The target was the RNA-binding protein Hfq from the Terrabacteria group.

Target sequence: MSRMGINIQETFLNLCRREQTRCIVYLVNGVQLRGVITGFDNFTILLEDENRQQIVYKHAVTTVQPMRRLPDVFTSDEEGAAPRSAEPLETALERE

Starting antibody Fv, numbered sequentially along each chain: VH: EVQLVESGGGLVQPKGSLKLSCAASGFTSSLWILNWVRQAPGKGLEWVARIDPAMDNYVTYYADSVKDRFTISRDDSQSMLYLQMNNLKTEDTAMYYCVRGEFIYWGQGTSVTVSS VL: DIQMTQSPASLSASVGETVTITCRASGNIESYLAWFQQKQGKSPQLLVYNSNILEDGVPSRFSGSGSGTQYSLKINSLQPEDFGSYYCQHDYDVPYTFGGGTKLEIK

Predicted complex (target, then binder):
């Protein structure tokens, strides 16, 4: 059984990126960074504002706060099922 | 600093064609939604077209008034946005603006006049 | 498509007065509404986004409000630099339609 549930972090960040809404990114050290999330991967968020572009490491982040309410994609009706399915890239990524 | 600079406007006859350009700088333009907005002389603003970034497969969107006559495109390697305007009508006469994202940064515009 | 009905089309007021401009959307835009100021001969400038959030650098005498289909821009204590044209725009869904505009003239 290799079905994965909804990844809230990736879904939320992708919505911020697609909507290109302004966000506040709060860091563990209390710094607040403002900008638009223009990309991200498993470890980083790409944040761009008028004056600069910067990579923010996710493990330094406490909160990502969009400045407006995002569309609700968590109630989409496509997730119920998994026929069946079951494969497998996941063991290659486990770093063991 | 974010800059958007339009060019390619001019005088053209009805049914003619014109290609507008917008040079983007001061930001990573390839990651951004880009738009064209126009304003006819003495009139209000009208959104014309949008093109998504590569991550969203360059999907394009058009106002009904220009659909099938205008084509928005981009060249990310040169940080350029384009608007190919075909079968021009007198009602396409306007100042055309290149606009980033949620409409924060606007170019200064390029003027298009469609007149016999 | 969602249409924006903006009123009034023109407005005259004196320095120091308070004015209100309204926009009505033909459908619920869930506060996805922006207000722009355009001075003659210039590109539009964003004043308010998401119905009530001021863009950086915009004076606090500007305020936006509203929800659903009804929205307002209020300008308290008008200053000489406030005259020009004002437009609302929704960014709820394409096409991103604008209101017809309000020309604000100082008496």
């Amino acid at each position: 059984m290799s079905r994965m549930g909804i990844n809230i972090q990736e879904t939320f960040l992708n919505l911020c990126r697609r909507e290109q809404t302004r966000c506040i990114v709060y860091l563990v050290n209390g710094v607040q960074l403002r900008g638009v999330i223009t990309g991200f991967d498993n470890f980083t968020i790409l944040l761009e504002d008028e004056n600069r572009q910067q990579i923010v490491y996710k493990h330094a982040v406490t909160t990502v706060q969009p400045m407006r309410r995002l569309p609700d994609v968590f109630t989409s009706d496509e997730e119920g099922a998994a026929p069946r399915s079951a494969e497998p890239l996941e063991t290659a990524l486990e770093r063991e | 600093e974010v800059q958007l600079v339009e060019s390619g406007g001019g005088l053209v006859q009805p049914k003619g064609s014109l290609k507008l350009s917008c040079a983007a700088s001061g930001f990573t333009s390839s990651l951004w939604i880009l738009n064209w907005v126009r304003q006819a002389p003495g009139k209000g603003l009208e959104w014309v077209a949008r093109i998504d970034p590569a991550m969203d497969n360059y999907v394009t969107y058009y106002a009904d008034s220009v659909k099938d006559r205008f084509t928005i495109s981009r060249d990310d390697s040169q940080s350029m946005l384009y608007l190919q305007m075909n079968n021009l009508k007198t009602e396409d006469t306007a100042m055309y603006y290149c606009v980033r994202g949620e409409f924060i940064y606007w170019g200064q515009g390029t003027s298009v006049t469609v007149s016999s | 498509d969602i249409q924006m009905t903006q009123s009034p089309a023109s407005l005259s007021a004196s320095v120091g007065e308070t004015v209100t401009i309204t926009c009505r959307a033909s459908g619920n835009i869930e506060s996805y509404l922006a207000w722009f100021q355009q001075k003659q001969g210039k590109s539009p400038q964003l004043l308010v986004y998401n119905s009530n959030i001021l863009e950086d650098g915009v004076p606090s005498r500007f305020s936006g409000s509203g929800s659903g289909t009804q929205y307002s821009l209020k300008i308290n204590s008008l200053q000489p630099e406030d005259f020009g044209s004002y437009y609302c725009q929704h960014d709820y869904d394409v096409p991103y339609t604008f209101g017809g505009g309000t020309k604000l003239e100082i008496k």

All structures and effects described here were computed, and none has been confirmed by experiment.

## Candidate 1

Binding was examined for heavy-chain Trp32→Phe + Glu102→Tyr + light-chain Tyr32→Asn, and the prediction was rough parity with the starting design. In CDR-H1, Phe32 still lay against target Val36, Thr38 and Glu48 but lacked the indole NH that had hydrogen-bonded to Glu48. In CDR-H3, Tyr102 reached target Glu19, Gln20 and Arg68, where glutamate had only grazed Gln20. In CDR-L1, Asn32 traded ring packing on target Arg68 and a bond to the Arg69 backbone for hydrogen bonds to Arg68 and Arg84. Gains and losses may have cancelled.

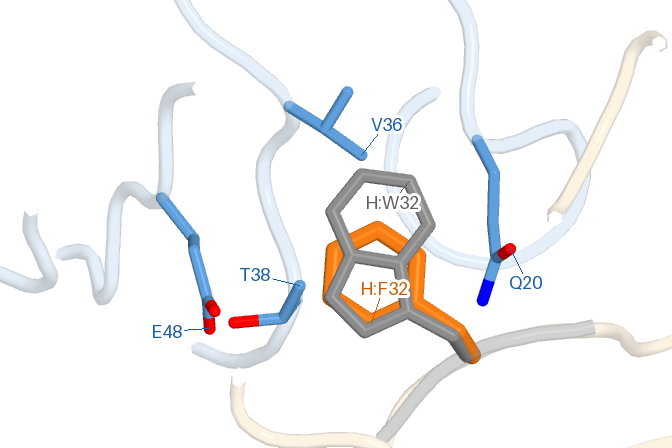
Heavy-chain Trp32→Phe beside target Gln20, Val36, Thr38 and Glu48, with the old side chain gray, the new one orange and target residues blue. Each close-up shows one of several predicted models, with close polar atoms joined by dashes; the text follows the consensus of the predictions, so the two can differ.

## Candidate 2

Swapping in heavy-chain Leu31→Ser + Asp56→Glu left a far weaker predicted binder. Leu31 had rested on target Thr38, and Asp56 in CDR-H2 had formed a salt bridge with target Arg17. Serine offers less nonpolar surface and glutamate moves the charge outward, but the variant could not be placed reliably, so the cause remained uncertain.

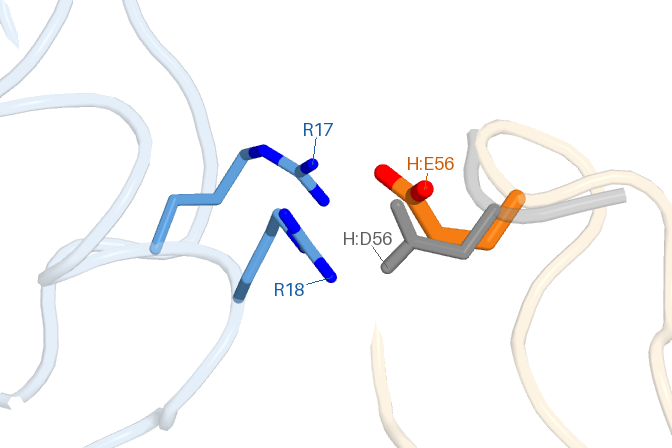
Heavy-chain Asp56→Glu, overlaid on the earlier pose, near target Arg17 and Arg18.

## Candidate 3

Compared with the starting design, the binder carrying heavy-chain Trp32→Phe + Glu102→Leu showed a gain in predicted affinity, and both changes were kept. Phe32 again covered target Val36, Thr38 and Glu48, while Leu102 lightly brushed target Glu19, Gln20, Thr21 and Arg68. Removing an acid near Glu19 may have helped. Unlike the first candidate, this one also retained light-chain Tyr32.

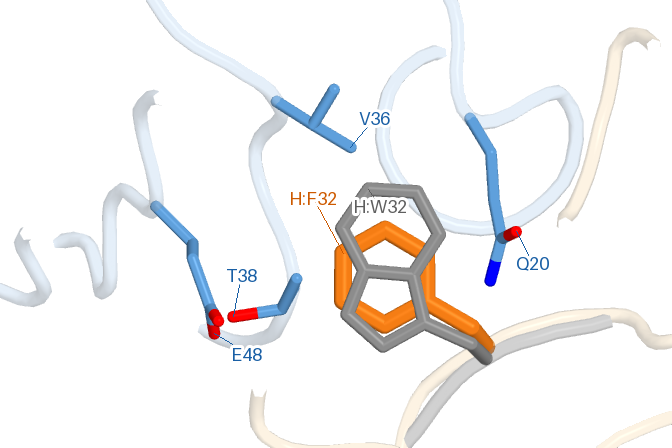
Heavy-chain Trp32→Phe beside target Gln20, Val36, Thr38 and Glu48.

## Candidate 4

For light-chain Asn28→Trp + Glu55→Asp + Tyr92→Met, predicted binding was about level with the best design so far, which stood. Trp28 made new contact with target Glu87 and Pro88, and Asp55 preserved the salt bridge to target Arg22. Met92 leaned on target Arg84 in place of a backbone hydrogen bond. Touching the target's C-terminal tail apparently added little.

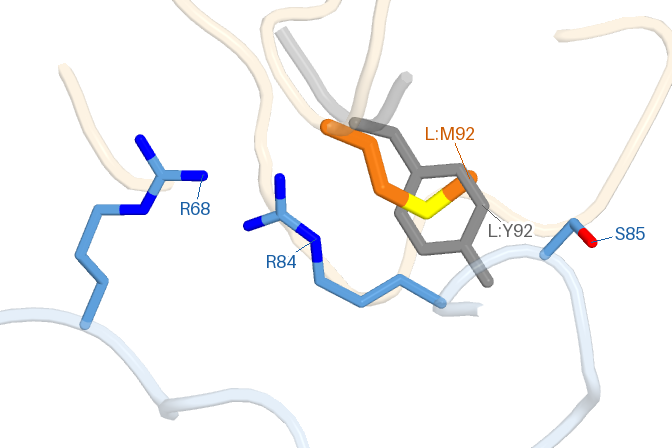
Light-chain Tyr92→Met near target Arg68, Arg84 and Ser85.

## Candidate 5

Introducing heavy-chain Ile33→Trp + Gly101→Ser + light-chain Glu30→Lys gave a stronger predicted binder, and this set was carried forward. Trp33 kept isoleucine's packing and backbone bond with target Gln20 and added a hydrogen bond to the target Arg18 backbone. Ser101 hydrogen-bonded to Gln20, which glycine had scarcely reached. Lys30 exchanged a salt bridge with target Arg69 for a backbone hydrogen bond. A closer fit around Gln20 was a plausible source of the gain, although no change was tested alone.

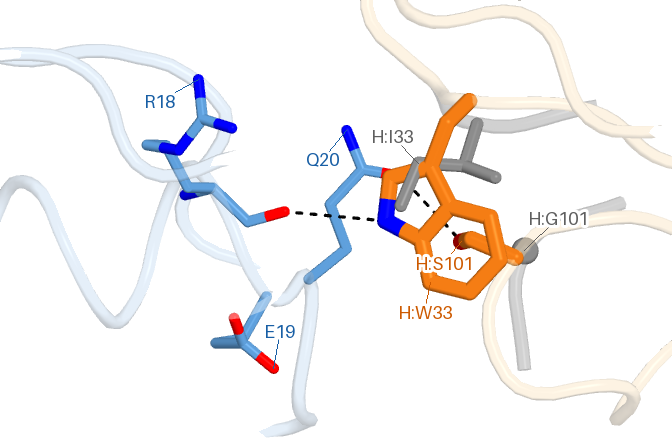
Heavy-chain Ile33→Trp + Gly101→Ser around target Arg18, Glu19 and Gln20.

## Candidate 6

With heavy-chain Leu34→Lys + Pro53→Thr + light-chain Tyr92→Gly, predicted affinity rose above that of the best design so far, and all three were retained. Position 34 made no lasting contact before or after. Thr53 newly skimmed target Arg17 and Gln20, and Gly92 skimmed Arg68 where tyrosine had grazed Arg84. These contacts explained little. The loops may instead have settled differently, since light-chain Asn50 gained a hydrogen bond to the target Arg69 backbone, and the light-chain Asp91 backbone bonded to Arg68.

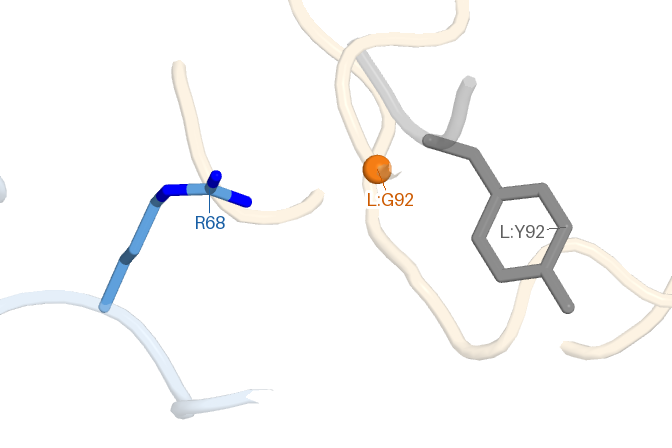
Light-chain Tyr92→Gly near target Arg68.

## Candidate 7

Binding was next modelled for heavy-chain Phe27→Leu + Phe32→Trp + light-chain Asn50→Tyr, and the result was a large loss against the best design so far. Position 27 stayed at the margin of the interface. Trp32 restored its hydrogen bond to target Glu48 but left Gln20, on which phenylalanine had come to rest. Tyr50 gave up asparagine's contacts with target Arg68 and Arg69. The binder shifted, suggesting that the larger rings did not fit the existing arrangement.

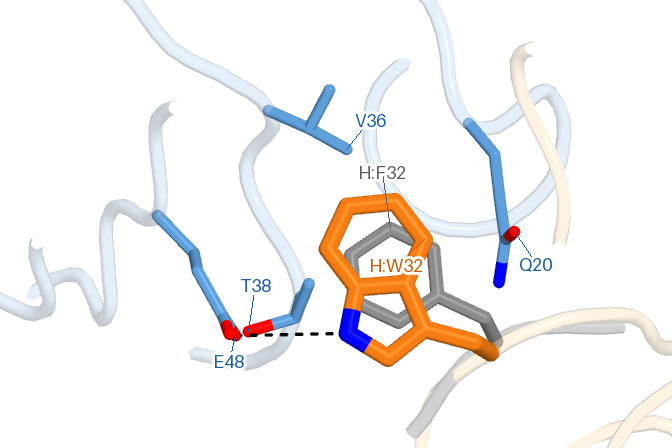
Heavy-chain Phe32→Trp beside target Gln20, Val36, Thr38 and Glu48.

## Candidate 8

Substituting heavy-chain Phe27→Tyr + light-chain Tyr32→His + Tyr49→Arg was predicted to leave a much weaker binder. Tyr27, like phenylalanine, hardly touched target Glu48. His32 held target Arg69 but released Arg68 and Leu70. At framework position 49, arginine lost tyrosine's packing on target Met67 and Arg68. Aromatic faces pack well against arginine, whereas another positive charge probably suited this basic loop poorly.

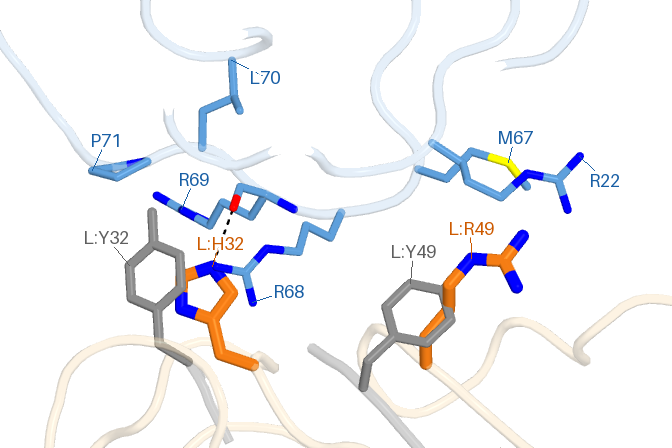
Light-chain Tyr32→His + Tyr49→Arg near target Arg22 and the Met67 to Pro71 loop.

## Candidate 9

Relative to the best design so far, heavy-chain Phe32→Leu + light-chain Tyr32→Phe showed a steep fall in predicted affinity. Leucine kept only target Gln20, abandoning Val36, Thr38 and Glu48. The light-chain phenylalanine lay along target Arg68 to Pro71 but, without a hydroxyl, no longer hydrogen-bonded to the Arg69 and Leu70 backbone. Either loss could have been responsible.

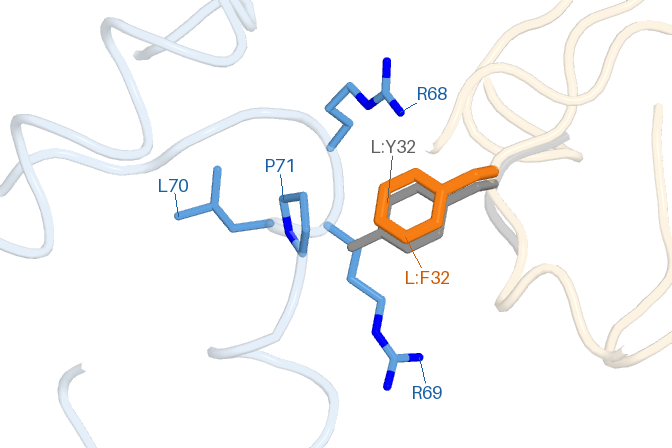
Light-chain Tyr32→Phe against target Arg68, Arg69, Leu70 and Pro71.

## Candidate 10

For heavy-chain Ile104→Leu + light-chain Asp93→Tyr, computed binding roughly matched the best design so far, and neither change was adopted. Leu104 eased away from target Arg22, against which isoleucine had packed, while position 93 formed no stable contact in either form. The pose moved and light-chain Tyr49 met Arg22, perhaps compensating.

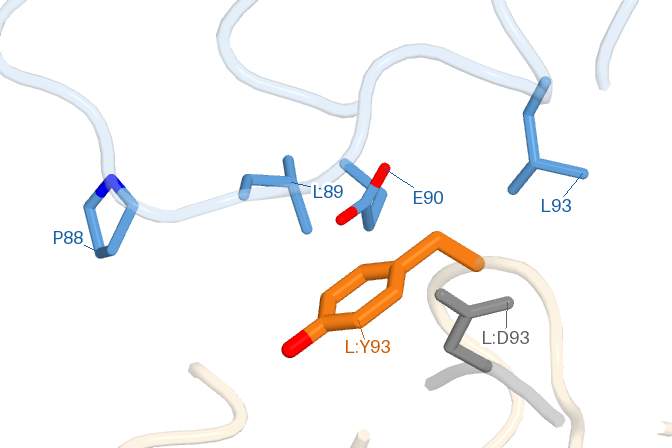
Light-chain Asp93→Tyr with target Pro88, Leu89, Glu90 and Leu93.

## Candidate 11

Putting heavy-chain Thr53→Gln + Asp56→Glu + Asn57→Gln into CDR-H2 gave a far weaker predicted binder. Position 53 remained peripheral and position 57 out of contact. Asp56 had by now paired with both target Arg17 and Arg18, whereas Glu56 kept the salt bridge only to Arg17. The shorter acid seemed better placed for these helical arginines, consistent with Candidate 2.

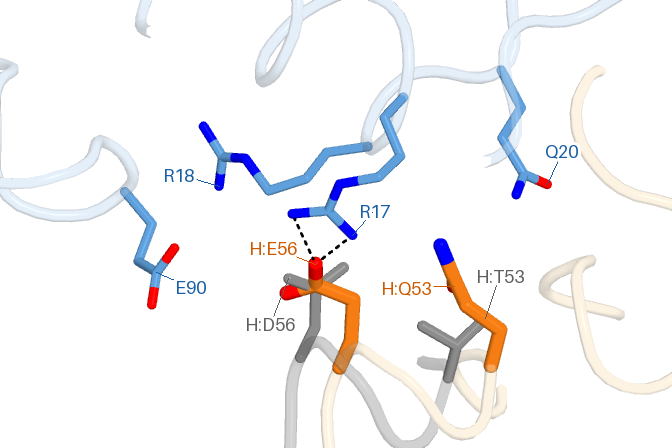
Heavy-chain Thr53→Gln + Asp56→Glu near target Arg17, Arg18 and Gln20.

## Candidate 12

Against the best design so far, heavy-chain Phe32→Trp + light-chain Tyr32→Glu + Gly92→Gln showed a loss of predicted affinity. Trp32 again gained a bond to target Glu48 and lost Gln20, while the pose shifted and heavy-chain Thr28 lost its bonds to Glu48. Glu32 formed a salt bridge with target Arg68 but surrendered Arg69 and Leu70. Gln92, like glycine, only brushed Arg68. The added charge pair apparently could not repay these losses.

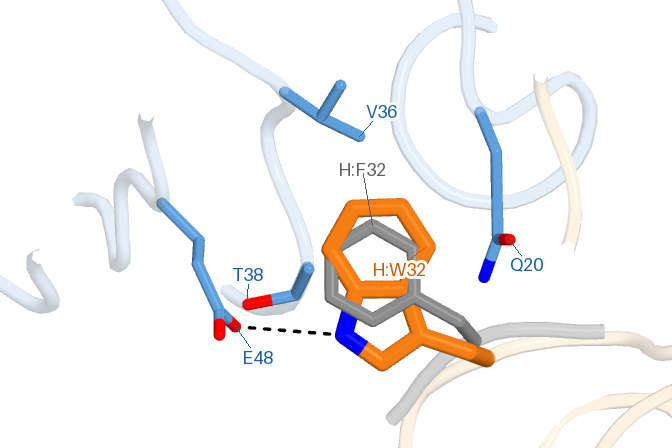
Heavy-chain Phe32→Trp with target Gln20, Val36, Thr38 and Glu48.

## Candidate 13

Binding was computed for heavy-chain Phe27→Thr + Met55→Leu + Leu102→Asn, and it fell well below the best design so far. Thr27 hydrogen-bonded to target Glu48, but neighboring Thr28 lost a bond to that residue. Leu55 rested on target Arg17 as methionine had. Asn102 bonded to the target Gln20 backbone, sacrificing the packing that leucine had developed on Thr21 and Arg68. Nonpolar contact there may have been worth more than a hydrogen bond.

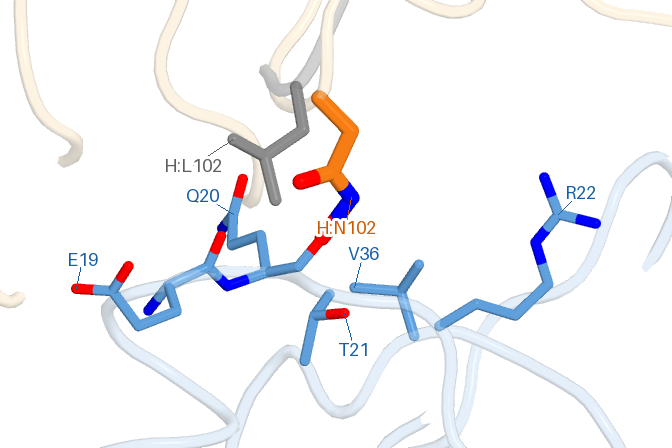
Heavy-chain Leu102→Asn near target Glu19, Gln20, Thr21, Arg22 and Val36.

## Candidate 14

Swapping in heavy-chain Leu31→Asp + Trp33→Tyr + light-chain Tyr32→Arg was predicted to weaken the binder greatly. Asp31 kept leucine's contacts and hydrogen-bonded to target Gln53, but brought a negative charge close to Glu48. Tyr33 bonded to the backbone of target Glu19 instead of Arg18. Arg32 retained only the bond to the target Leu70 backbone, losing Arg68 and Arg69. Repulsion between like charges probably contributed on both chains.

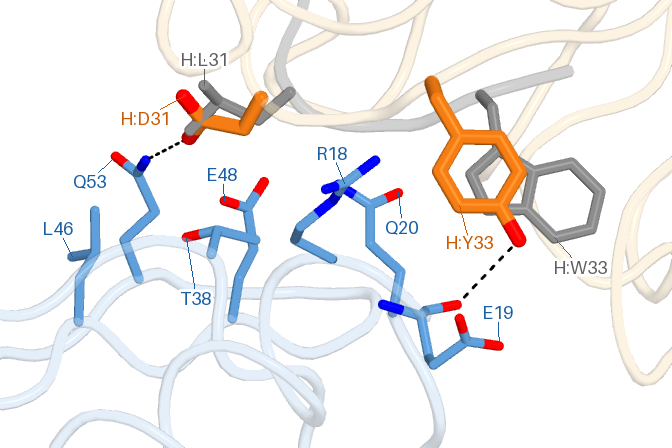
Heavy-chain Leu31→Asp + Trp33→Tyr near target Arg18, Glu19, Gln20, Thr38, Glu48 and Gln53.

## Candidate 15

Compared with the best design so far, heavy-chain Phe32→Asn + Arg50→Glu + Asp56→Gln showed a large drop in predicted affinity. No dependable pose emerged, so the new contacts were unknown. Replacing Arg50 might have relieved repulsion from target Arg18, but the candidate also removed the ring covering target Val36 and Thr38 and the acid paired with Arg17 and Arg18.

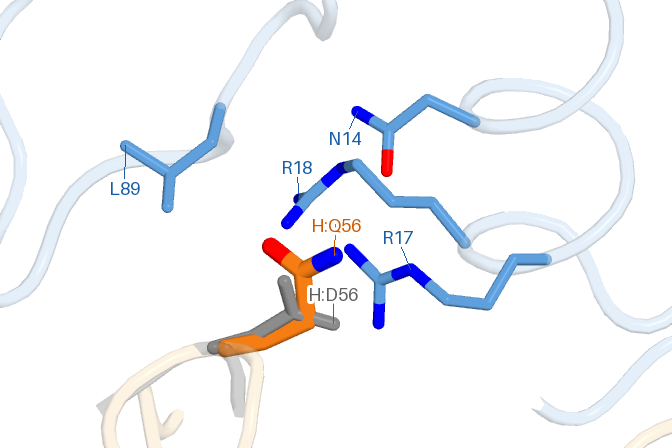
Heavy-chain Asp56→Gln, overlaid on the earlier pose, near target Asn14, Arg17 and Arg18.

## Candidate 16

For heavy-chain Phe32→His + Leu102→Lys, predicted binding was far below the best design so far. His32 hydrogen-bonded to target Glu48 but no longer packed against it or Val36. Lys102 formed a salt bridge with target Glu19 and still touched Arg68, but left Thr21. Heavy-chain Tyr105 also lost its bond to target Glu50. New polar partners again seemed a poor exchange for nonpolar packing.

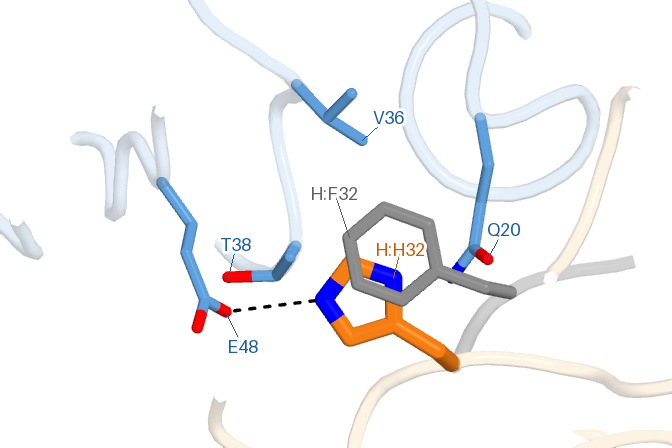
Heavy-chain Phe32→His beside target Gln20, Val36, Thr38 and Glu48.

## Candidate 17

Introducing heavy-chain Thr28→Asn + Leu31→Glu + Met55→Trp left a much weaker predicted binder in an altered pose. Asn28 lost threonine's hydrogen bonds to target Glu48 and Gln53. Glu31 left target Gln20 and Thr38 and merely grazed Arg68, while Trp55 lay on target Arg22 instead of Arg17. The CDR-H1 anchor had come loose, possibly in part because an acid was unwelcome near Glu48.

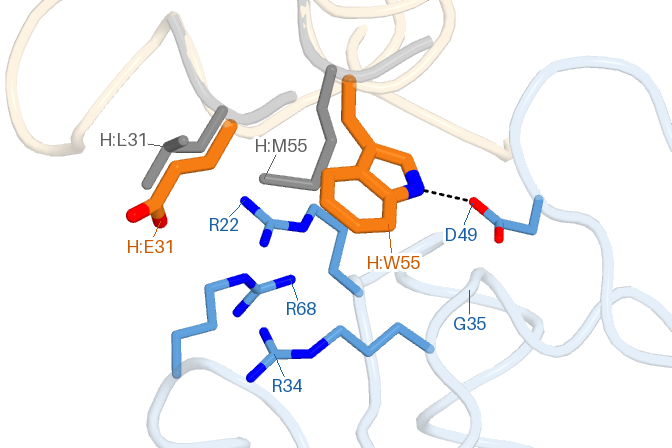
Heavy-chain Leu31→Glu + Met55→Trp with target Arg22, Arg34, Gly35, Asp49 and Arg68.

## Candidate 18

Relative to the best design so far, heavy-chain Phe27→Arg + Leu102→Ala showed a large loss of predicted affinity. Neither new residue held any contact. Alanine was presumably too short to reach target Thr21 and Arg68. Phe27 had only grazed target Glu48, yet Thr28 now lost hydrogen bonds to Glu48 and Gln53, hinting that the ring supported the shape of CDR-H1.

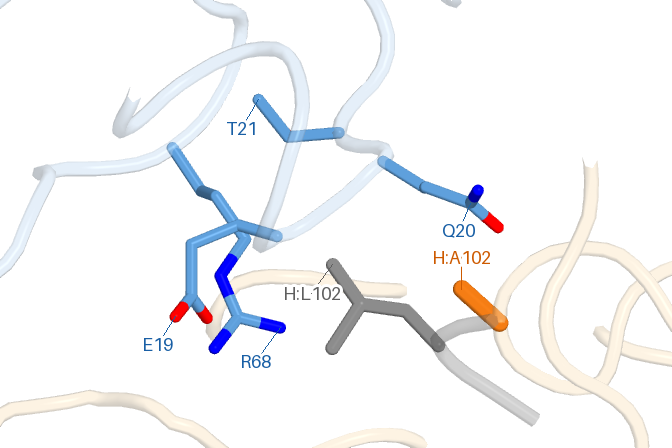
Heavy-chain Leu102→Ala near target Glu19, Gln20, Thr21 and Arg68.

## The resulting design

Candidate 6 was the best overall, with a confidently modelled interface and far stronger predicted binding than the starting design. It carried heavy-chain Trp32→Phe + Ile33→Trp + Leu34→Lys + Pro53→Thr + Gly101→Ser + Glu102→Leu and light-chain Glu30→Lys + Tyr92→Gly.

Final sequence: VH: EVQLVESGGGLVQPKGSLKLSCAASGFTSSLFWKNWVRQAPGKGLEWVARIDTAMDNYVTYYADSVKDRFTISRDDSQSMLYLQMNNLKTEDTAMYYCVRSLFIYWGQGTSVTVSS VL: DIQMTQSPASLSASVGETVTITCRASGNIKSYLAWFQQKQGKSPQLLVYNSNILEDGVPSRFSGSGSGTQYSLKINSLQPEDFGSYYCQHDGDVPYTFGGGTKLEIK

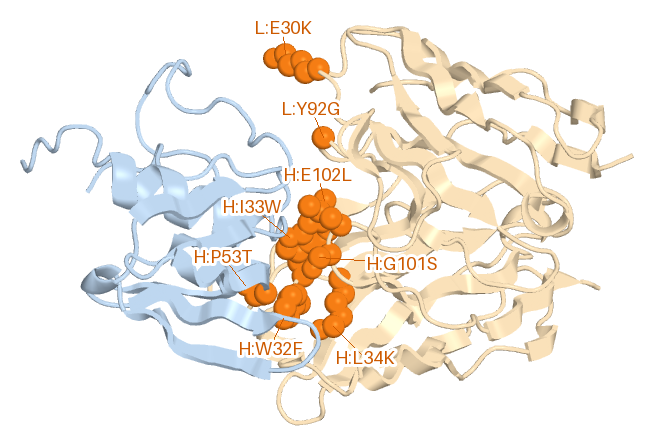
The final complex, with the target pale blue, the binder pale orange and side chains that differ from the start as orange spheres.

Because the changes came in groups, each position's preference remained an inference. On the target strands bearing Val36, Thr38, Glu48 and Gln53, the predictions favored heavy-chain Thr28 for hydrogen bonding, and nonpolar Leu31 and Phe32 for packing. Around target Gln20 they favored heavy-chain Trp33 and a small hydroxyl at 101, with leucine at 102 spanning target Thr21 and Arg68. Target Arg17 and Arg18 were best met by the short acid of heavy-chain Asp56, with Met55 alongside.

For the target loop from Met67 to Leu70, the predictions favored aromatic packing and bonds to its backbone, supplied by light-chain Tyr32, Tyr49 and Asn50, with light-chain Asp91 countering Arg68. An acid at light-chain 55 paired with target Arg22, and heavy-chain Tyr105 bonded to target Glu50.

The predictions disfavored acids at heavy-chain 31, arginine at light-chain 32 or 49, lengthening or neutralizing heavy-chain Asp56, and replacing heavy-chain Phe27 despite its slight contact. Above all, they weighed against giving up established packing at heavy-chain 32 and 102 merely to add a hydrogen bond or salt bridge.